Nanobody design against a putative superoxide dismutase from Weeksellaceae

Target, the Weeksellaceae putative superoxide dismutase: MKKIKFLFTVMAVFFMSQVVSAQTSEWKEKTEFHKVMSQTFHPAEEGNFAPIKSRIDEMETKAVAFKNSEIPADFGNKDAIKKSLKKLVKETKAFNKKIKSGASDEALKNDFMALHDTFHTIVGLCKAEDEHEH

Starting nanobody, numbered sequentially along the chain: QVQLQESGGGLVQAGGSLRLSCVASGRISSSDLSVWFRQAPGKERKFVAAIAGGSIIYAESVKGRFTISRDNAKNTVHLQMNSLKPEDTAVYYCHSWSRDTDKNYWGKGTQVTVSS

Folding the sequences together gives this model.
């Protein structure tokens, strides 16, 4: 029993280590921003803006960290990704100001949708074929 | 499966205008990414413009001269190219990334030639 439990634990740790290593080869700051975006945008789609109102400062911090991070070397479209990251930060800061000014949920909806679209532009550019030949 | 068909390329004098269209044969969501790329002879393919929903970006070399737009009812993305210059001469490629299926689609390209 101890040998079987030890072997299962070693196999589980090895498997989890390989899964984490594969995931950590991704862009950490993109993953962190995506988490805040998904956790705040999904509630807003259902009419609940309380999560984004409480977490907009966190989202802005993550957007700035994302923009300032190094684009992984094997990504194409780096110029387009950099432009989209500048746009993401600008839109996140503008959205933060609008929340702080007391804008209604209806007034916030289109801006939050535009911000979400900007993030998906970045995701799509990461998945598009890079600048190498066709 | 989605197929992309570009049209509107051709020969135009410098300072002129062209409108490129990219028609998708399959369903495309308004939130999907659509991109125009271009490739000049002997050079790498370069980003021109992208649209996803209401989010639009341009390469610096075309900003203020080119306009990307989407007609969701017609599954069509347009590139209006104004004030064309000889350096805009390239094959223009339409690209789409479907968020829901994580699939990339490419058109075969349309030639744009700007004479001086």
């Amino acid at each position: 029993m101890k040998k079987i439990k030890f072997l299962f634990t070693v196999m589980a740790v090895f498997f989890m280590s390989q899964v984490v290593s594969a995931q950590t080869s991704e862009w950490k700051e993109k993953t962190e921003f995506h988490k805040v975006m998904s956790q705040t945008f999904h509630p807003a789609e259902e009419g609940n803006f309380a999560p984004i109102k409480s977490r907009i400062d966190e989202m802005e911090t993550k957007a700035v960290a994302f923009k300032n991070s190094e684009i992984p070397a094997d990504f194409g479209n780096k110029d387009a990704i950099k432009k989209s990251l500048k746009k993401l930060v600008k839109e996140t800061k503008a959205f933060n100001k609008k929340i702080k000014s007391g804008a209604s949920d209806e007034a916030l909806k289109n801006d939050f949708m535009a911000l979400h679209d900007t993030f998906h532009t970045i995701v799509g550019l990461c998945k598009a074929e890079d600048e190498h030949e066709h | 499966q989605v197929q992309l068909q570009e049209s509107g390329g051709g020969l135009v004098q410098a300072g002129g205008s062209l409108r490129l269209s990219c028609v998708a044969s399959g369903r495309i969501s308004s939130s999907d990414l659509s991109v125009w790329f271009r490739q000049a002879p002997g050079k790498e393919r370069k980003f021109v413009a992208a649209i996803a929903g209401g989010s639009i970006i341009y390469a610096e070399s075309v900003k203020g001269r080119f306009t990307i737009s989407r007609d969701n009812a017609k599954n069509t993305v347009h590139l209006q190219m104004n004030s064309l210059k000889p350096e805009d001469t390239a094959v223009y490629y339409c690209h789409s990334w479907s968020r829901d299926t994580d699939k990339n689609y490419w058109g075969k390209g349309t030639q744009v030639t700007v004479s001086s």

All structures and effects described here come from computation, not from experiment.

Step 1. Two replacements go into the binder's CDR3: tyrosine in place of Trp97 and leucine in place of Arg99. The tryptophan lies against the target's Val123, Gly124 and Lys127, and the arginine leans on and hydrogen-bonds to its His120. Bearing these replacements, the binder is predicted to bind much less strongly. No reliable pose emerges, so there are no new contacts to inspect. A smaller ring may cover the helix poorly, and leucine gives up a polar contact, but neither can be blamed individually. The starting design remains the running best.

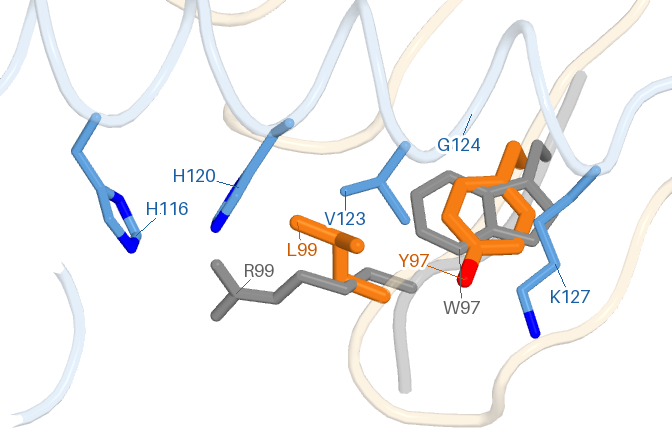
Tyrosine in place of Trp97 and leucine in place of Arg99 near target His120, Val123, Gly124 and Lys127, with old side chains gray, new ones orange and target residues blue. Each close-up shows one of several predicted models, with close polar atoms joined by dashes; a bond that most other predictions lack is treated as absent in the text.

Step 2. The binder gets phenylalanine in place of His95, a CDR3 residue resting against the target's Ala128. Predicted binding improves. Phe95 keeps that contact, while the binder's Ile57 now reaches target Ser84 and its Trp97 reaches target His120. Its Asp102 sits less snugly against target Lys127 but keeps their salt bridge. A nonpolar ring probably suits alanine's methyl group better than a polar imidazole does. Phe95 joins the running best.

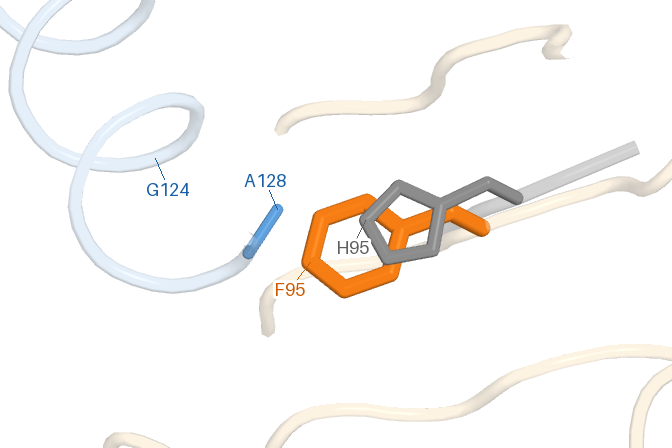
Phenylalanine in place of His95, with target Gly124 and Ala128.

Step 3. In CDR2, threonine goes in place of Ser55, which touches the target's Asp117 and hydrogen-bonds to its Thr118. Our model estimates that this diminishes binding. Thr55 loses those contacts and meets target Lys87 instead. The binder's Arg99 trades its hydrogen bond to target His120 for a salt bridge with Asp117, and its Asn104 loses a hydrogen bond to the backbone of target Lys127. Threonine still has a hydroxyl, so the likely trouble is that its extra methyl group prevents serine's close fit. Ser55 stays.

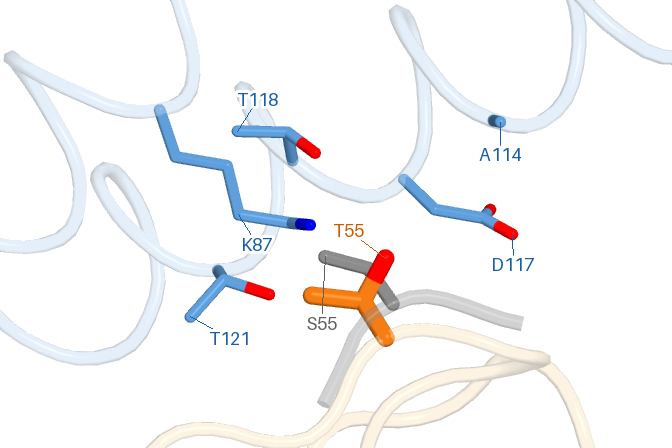
Threonine in place of Ser55, with target Lys87, Asp117 and Thr118.

Step 4. This step combines histidine in place of Phe95 with tyrosine in place of Arg99. In the running best, these residues contact the target's Ala128 and His120 respectively, the arginine with a hydrogen bond. The predicted effect on binding is unfavorable. His95 still meets Ala128, and Tyr99 lies against His120 without the hydrogen bond. The binder's Trp97 loses His120 and its Asp102 settles back against target Lys127, reversing shifts seen in step 2. Given that step, giving up Phe95 could be enough to explain the decline. Neither replacement is kept.

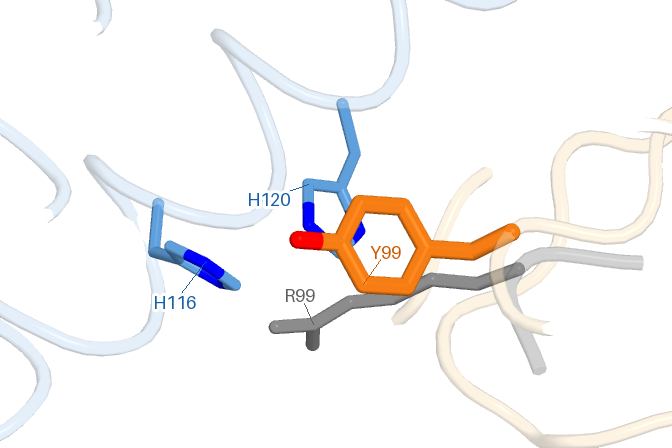
Tyrosine in place of Arg99, with target His116 and His120.

Step 5. Next is tyrosine in place of Ile57, a CDR2 residue nestled against the target's Lys83, Ser84 and Lys87. All told, this variant is expected to bind far more weakly. Tyr57 keeps Ser84 and reaches target Thr121 but leaves both lysines. The binder's Gly54 and Ser55 also lose their hydrogen bonds to target Asp117 and Thr118, and a new contact between its Trp106 and target Glu131 does not compensate. The long ring seems to dislodge CDR2 where the more compact isoleucine fits. Ile57 is retained.

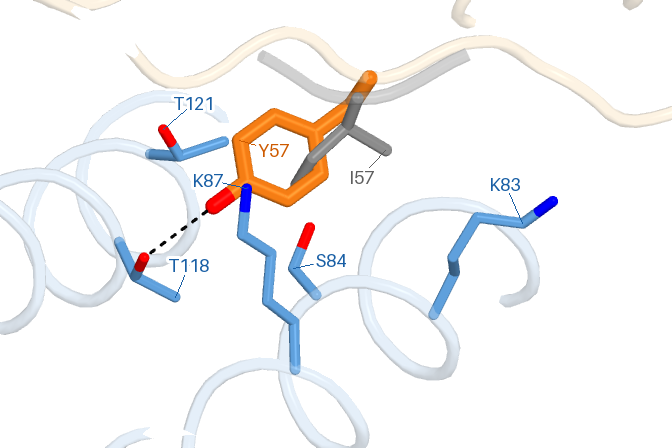
Tyrosine in place of Ile57, with target Lys83, Ser84, Lys87 and Thr121.

Step 6. The binder takes arginine in place of Gly54, whose contact is a backbone hydrogen bond to the target's Asp117. For this replacement against this target, the prediction is favorable. Arg54 preserves that bond, lies along target Met113 and Ala114, and hydrogen-bonds to target Asn110. The binder's Arg99 shifts its hydrogen bond from target His120 to His116. The gain may come from having a side chain that can engage the helix, or from making the loop less flexible than it is with glycine. Arg54 is carried forward.

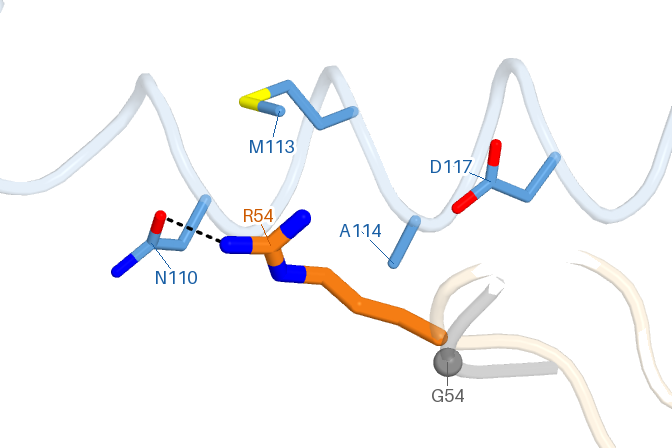
Arginine in place of Gly54, with target Asn110, Met113, Ala114 and Asp117.

Step 7. Now serine goes in place of Arg54, which spans the target's Asn110, Met113 and Ala114 and bonds to Asp117 through the backbone. With serine, the binder is predicted to bind with about the same strength. Ser54 loses the longer-range contacts, keeps the backbone bond and adds a side-chain hydrogen bond to Asp117. Apparently neither arginine's charge nor its length is essential, and a short polar side chain can serve equally. The running best keeps Arg54.

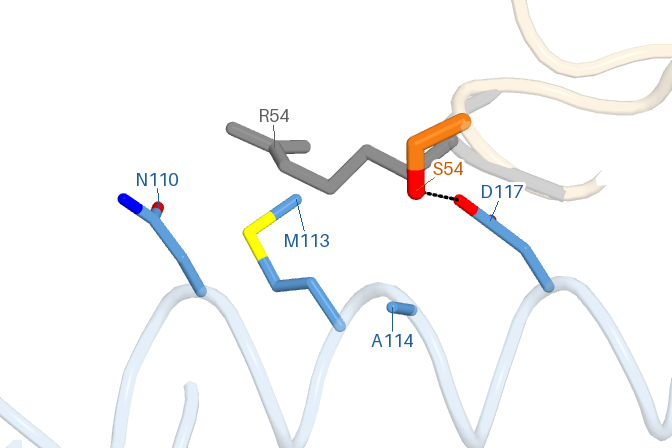
Serine in place of Arg54, with target Asn110, Met113, Ala114 and Asp117.

Step 8. The replacement is arginine in place of Asp100, a CDR3 residue with no lasting contact with the target. Computed binding remains comparable. Arg100 finds no steady partner either, which is probably why even a charge reversal matters so little. Asp100 stays.

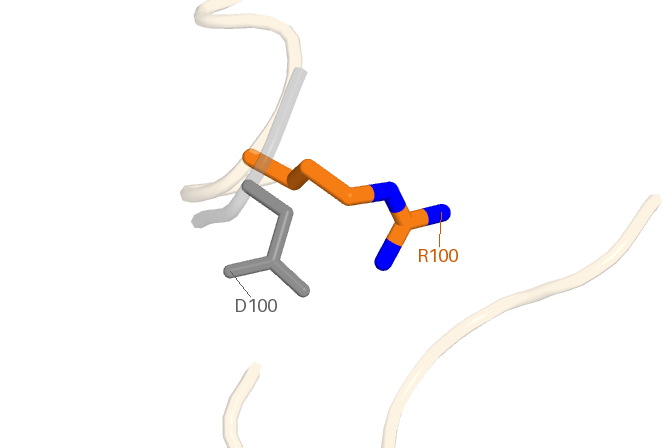
Arginine in place of Asp100, with no target residue near enough to be drawn.

Step 9. Tyrosine goes in place of Arg99, this time alone. The arginine currently hydrogen-bonds to the target's His116 and rests against its His120. Our model estimates essentially no change in binding. Tyr99 drops the hydrogen bond but stays against His120, and the binder's Trp106 picks up target Glu131. The hydrogen bond therefore looks dispensable. Although the background now includes Arg54, this also supports reading the decline in step 4 as the loss of Phe95. The running best is unchanged.

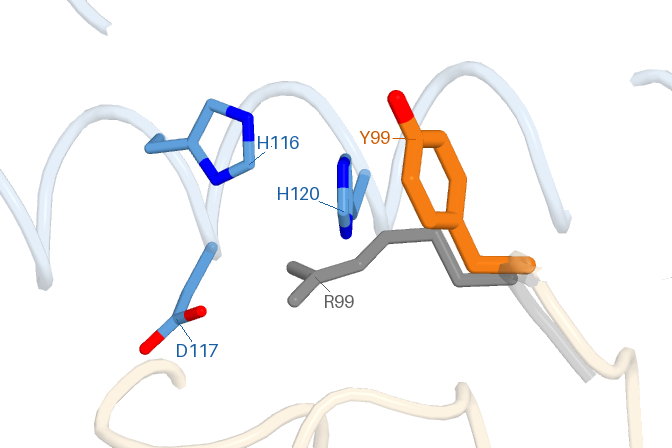
Tyrosine in place of Arg99, with target His116, Asp117 and His120.

Step 10. This step pairs histidine in place of Ala52 with aspartate in place of Arg99. The CDR2 alanine only grazes the target's Asp117 and Thr121, while the arginine engages its His116 and His120. The effect on binding is computed to be unfavorable. His52 presses against His120 and Thr121, and Asp99 touches and hydrogen-bonds to His120. These contacts do not explain the decline. Enclosing a polar ring could be costly, as could bringing an acid toward Asp117, but the two are not separated here. Both are dropped.

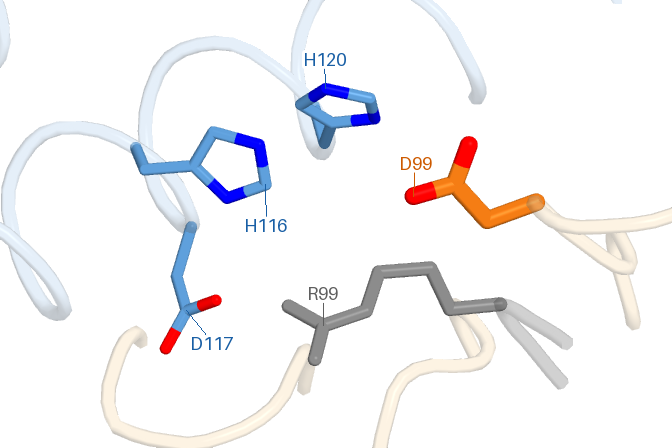
Aspartate in place of Arg99, with target His116, Asp117 and His120.

Step 11. The binder gets histidine in place of Arg99, again the residue contacting the target's His116 and His120. Overall, this variant is predicted to bind about as well as the running best. His99 lies against His120 and hydrogen-bonds to it. Arginine, tyrosine and histidine all have flat, polar ends that can rest on a histidine ring, which may be why they are interchangeable here. Arg99 remains.

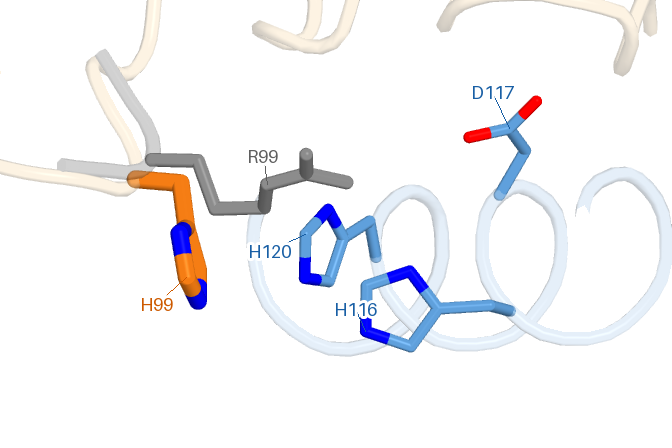
Histidine in place of Arg99, with target His116, Asp117 and His120.

Step 12. In CDR1, lysine goes in place of Leu33, which sits against the target's Thr121 and Gly124. The prediction for this replacement is strongly unfavorable. The complex has no dependable pose, so any explanation rests on the old contacts. Glycine leaves an open patch on a helix that leucine can cover closely. Lysine has a different shape and brings a charge that would be costly to bury there. Leu33 is kept.

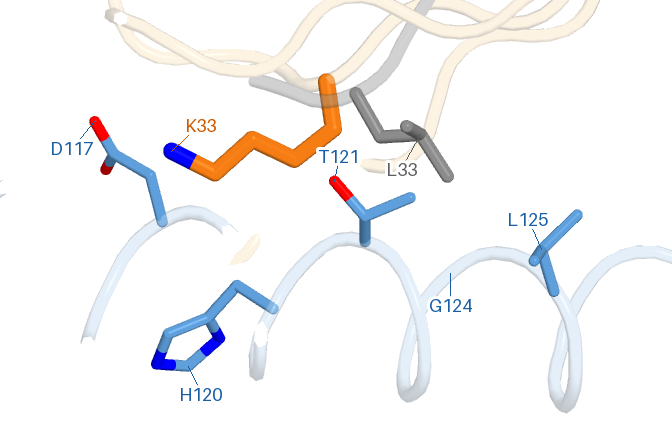
Lysine in place of Leu33, with target Thr121, Gly124 and Leu125.

Step 13. Here aspartate goes in place of Ala52, which makes only glancing contact with the target's Asp117 and Thr121. Carrying the aspartate, the binder is expected to bind less strongly. Asp52 contacts target His120 and Thr121 and hydrogen-bonds to the latter's backbone, but it also sits close to the negative Asp117. The binder's Arg99 regains a hydrogen bond to His120, while its Ile57 loses target Lys83 and Ser84. Repulsion between the aspartates probably outweighs the added contacts. The replacement is not kept.

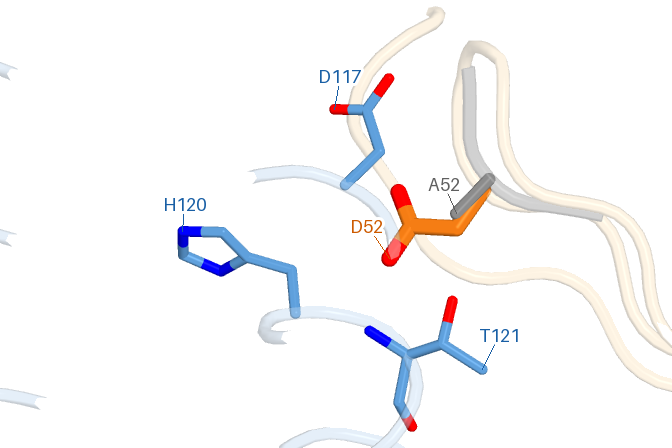
Aspartate in place of Ala52, with target Asp117, His120 and Thr121.

Step 14. The binder takes tyrosine in place of Gly53, a CDR2 residue that just brushes the target's Asp117. Modelled binding deteriorates sharply. Tyr53 does lie against Asp117, but the binder's Arg54 and Arg99 lose their hydrogen bonds to target Asn110 and His116. Since other variants shed those bonds harmlessly, they are unlikely to be the whole story. The loop may need glycine's small size or its unusual backbone freedom. Gly53 stays.

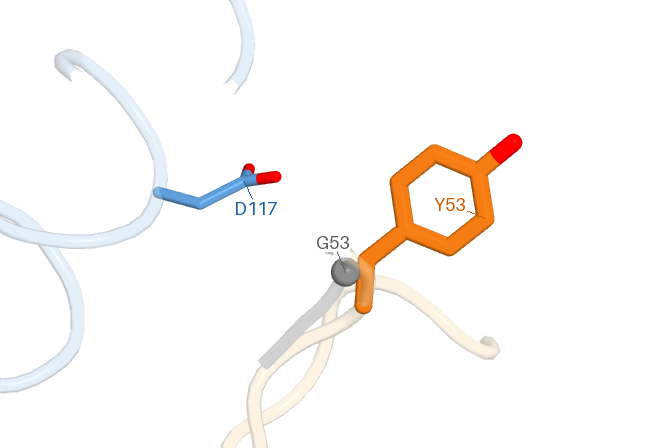
Tyrosine in place of Gly53, with target Asp117.

Step 15. At the same position, proline goes in place of Gly53, with its faint contact to the target's Asp117. Our model estimates that this reduces binding. Pro53 hardly meets Asp117 either, but its neighbor Arg54 loses its hydrogen bond to target Asn110 and exchanges its backbone bond to Asp117 for a salt bridge. The binder's Leu33 leaves target Thr121, while its framework residues Arg45 and Phe47 pick up target His132 and Asn77. Proline's rigid backbone probably reshapes the loop and shifts the binder, again suggesting a need for glycine. The running best stands.

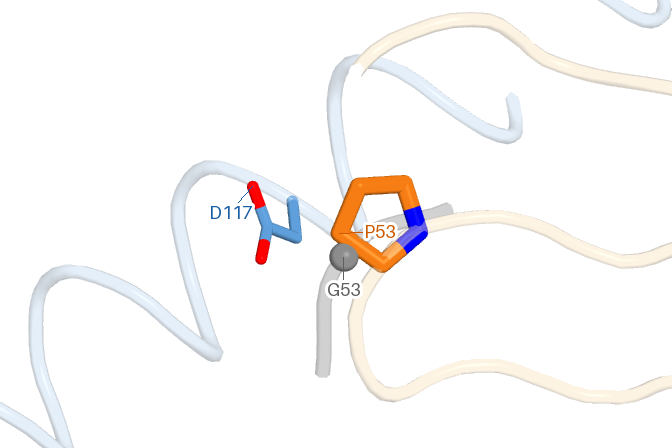
Proline in place of Gly53, with target Asp117.

Step 16. The next replacement is tyrosine in place of Leu33, the CDR1 residue covering the target's Thr121 and Gly124. Its predicted effect on binding is highly unfavorable. As with lysine, no trustworthy pose is found. Tyrosine is uncharged, so charge alone cannot account for both results. More likely the site calls for a nonpolar side chain of about leucine's size and shape. Leu33 remains.

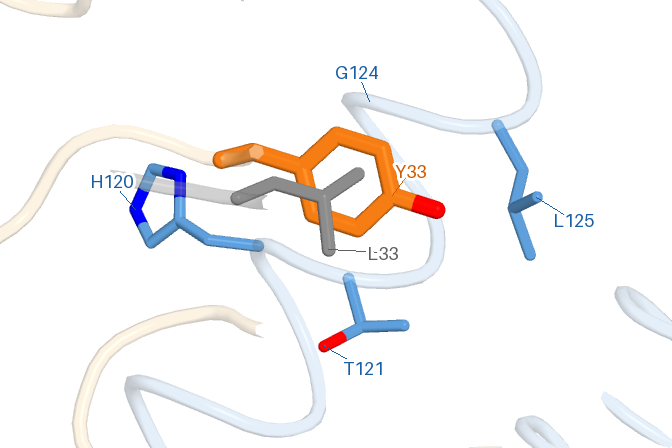
Tyrosine in place of Leu33, with target Thr121, Gly124 and Leu125.

Step 17. CDR2 receives leucine in place of both Ala52 and Arg54. The alanine skims the target's Asp117 and Thr121, while the arginine contacts its Asn110, Met113, Ala114 and Asp117. Taken together, the replacements give a variant predicted to bind more strongly. Leu52 fits against target Asp117 and His120. Leu54 keeps Met113, Ala114 and the backbone bond to Asp117 but gives up Asn110, and the binder's Arg99 loses its hydrogen bond to target His116. Plausibly Leu52 fills spare room without adding charge, and Leu54 suits the nonpolar methionine and alanine, though neither is tested alone. Both enter the running best.

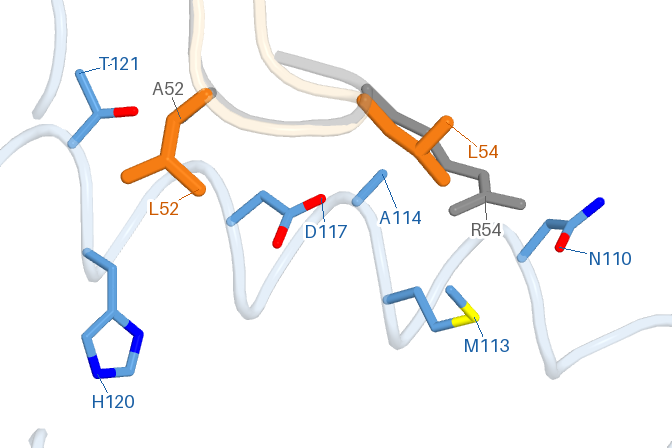
Leucine in place of both Ala52 and Arg54, with target Met113, Ala114, Asp117 and His120.

Step 18. This step combines phenylalanine in place of Leu52 with lysine in place of Ser55. The leucine contacts the target's Asp117 and His120, and the serine touches its Asp117 and Thr118, hydrogen-bonding to the latter. For this pair, the computed verdict is strongly unfavorable. Phe52 keeps leucine's partners. Lys55 reaches target Ala114 and forms a salt bridge with Glu91, but loses the Thr118 hydrogen bond and crowds the like-charged Lys87. The binder's Lys63 also nears target Lys83, and its Leu33, Leu54 and Ile57 lose target Leu125, Ala114 and Lys87 respectively. Extra bulk and charge repulsion probably unseat the binder, though the blame cannot be divided between the replacements. Neither is kept.

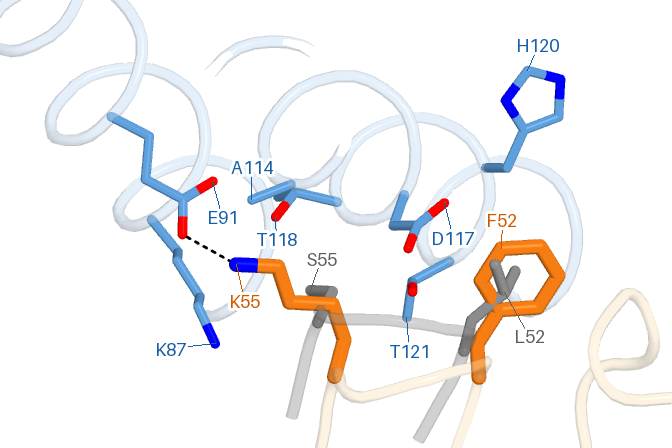
Phenylalanine in place of Leu52 and lysine in place of Ser55, with target Lys87, Glu91, Asp117, Thr118 and His120.

The best design overall is the one from step 17, which differs from the start by Leu52, Leu54 and Phe95. It has a confidently modelled interface and is predicted to bind far better than the starting nanobody.

Final sequence: QVQLQESGGGLVQAGGSLRLSCVASGRISSSDLSVWFRQAPGKERKFVAAILGLSIIYAESVKGRFTISRDNAKNTVHLQMNSLKPEDTAVYYCFSWSRDTDKNYWGKGTQVTVSS

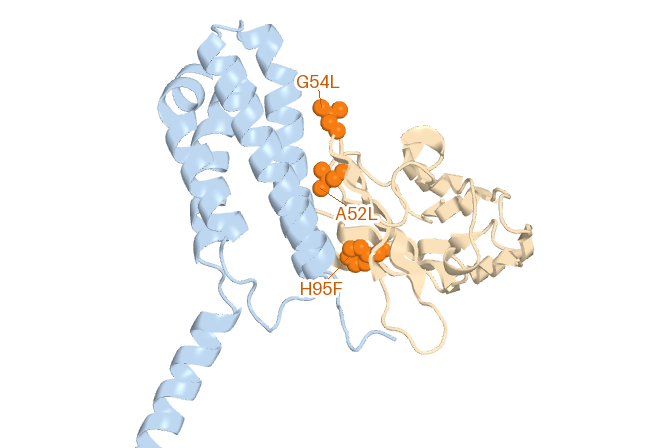
The whole final complex, with the target pale blue, the binder pale orange and the side chains that differ from the start shown as orange spheres.

For this target, the predictions favor close, mostly nonpolar coverage of the helical surface from its Met113 to Lys127 and the adjoining Ala128. On the binder, that means Leu33 over target Thr121, Gly124 and Leu125, and Phe95 against target Ala128. Trp97, across target His120, Val123, Gly124 and Lys127, also looks worth keeping, though it is never replaced alone.

In CDR2, the predictions favor leucines at 52 and 54 as a pair, with the backbone of 54 bonded to target Asp117. They also favor glycine at 53, a small serine at 55 for the hydrogen bond to target Thr118, and isoleucine at 57 against target Lys83, Ser84 and Lys87. Binder position 99 accepts arginine, tyrosine or histidine beside target His120, and position 100 tolerates a charge reversal. Other modelled contacts go untested: binder Phe37 and Phe47 with target Asn77 and Ala80, Glu60 with target Lys83, and Asp102 and Asn104 with target Lys127.

The predictions argue against tyrosine at binder positions 33, 53 and 57, lysine at 33, proline at 53, larger side chains at 55, and an acid at 52 beside target Asp117. A positive charge beside target Lys87 is also suspect, even when it brings a new salt bridge.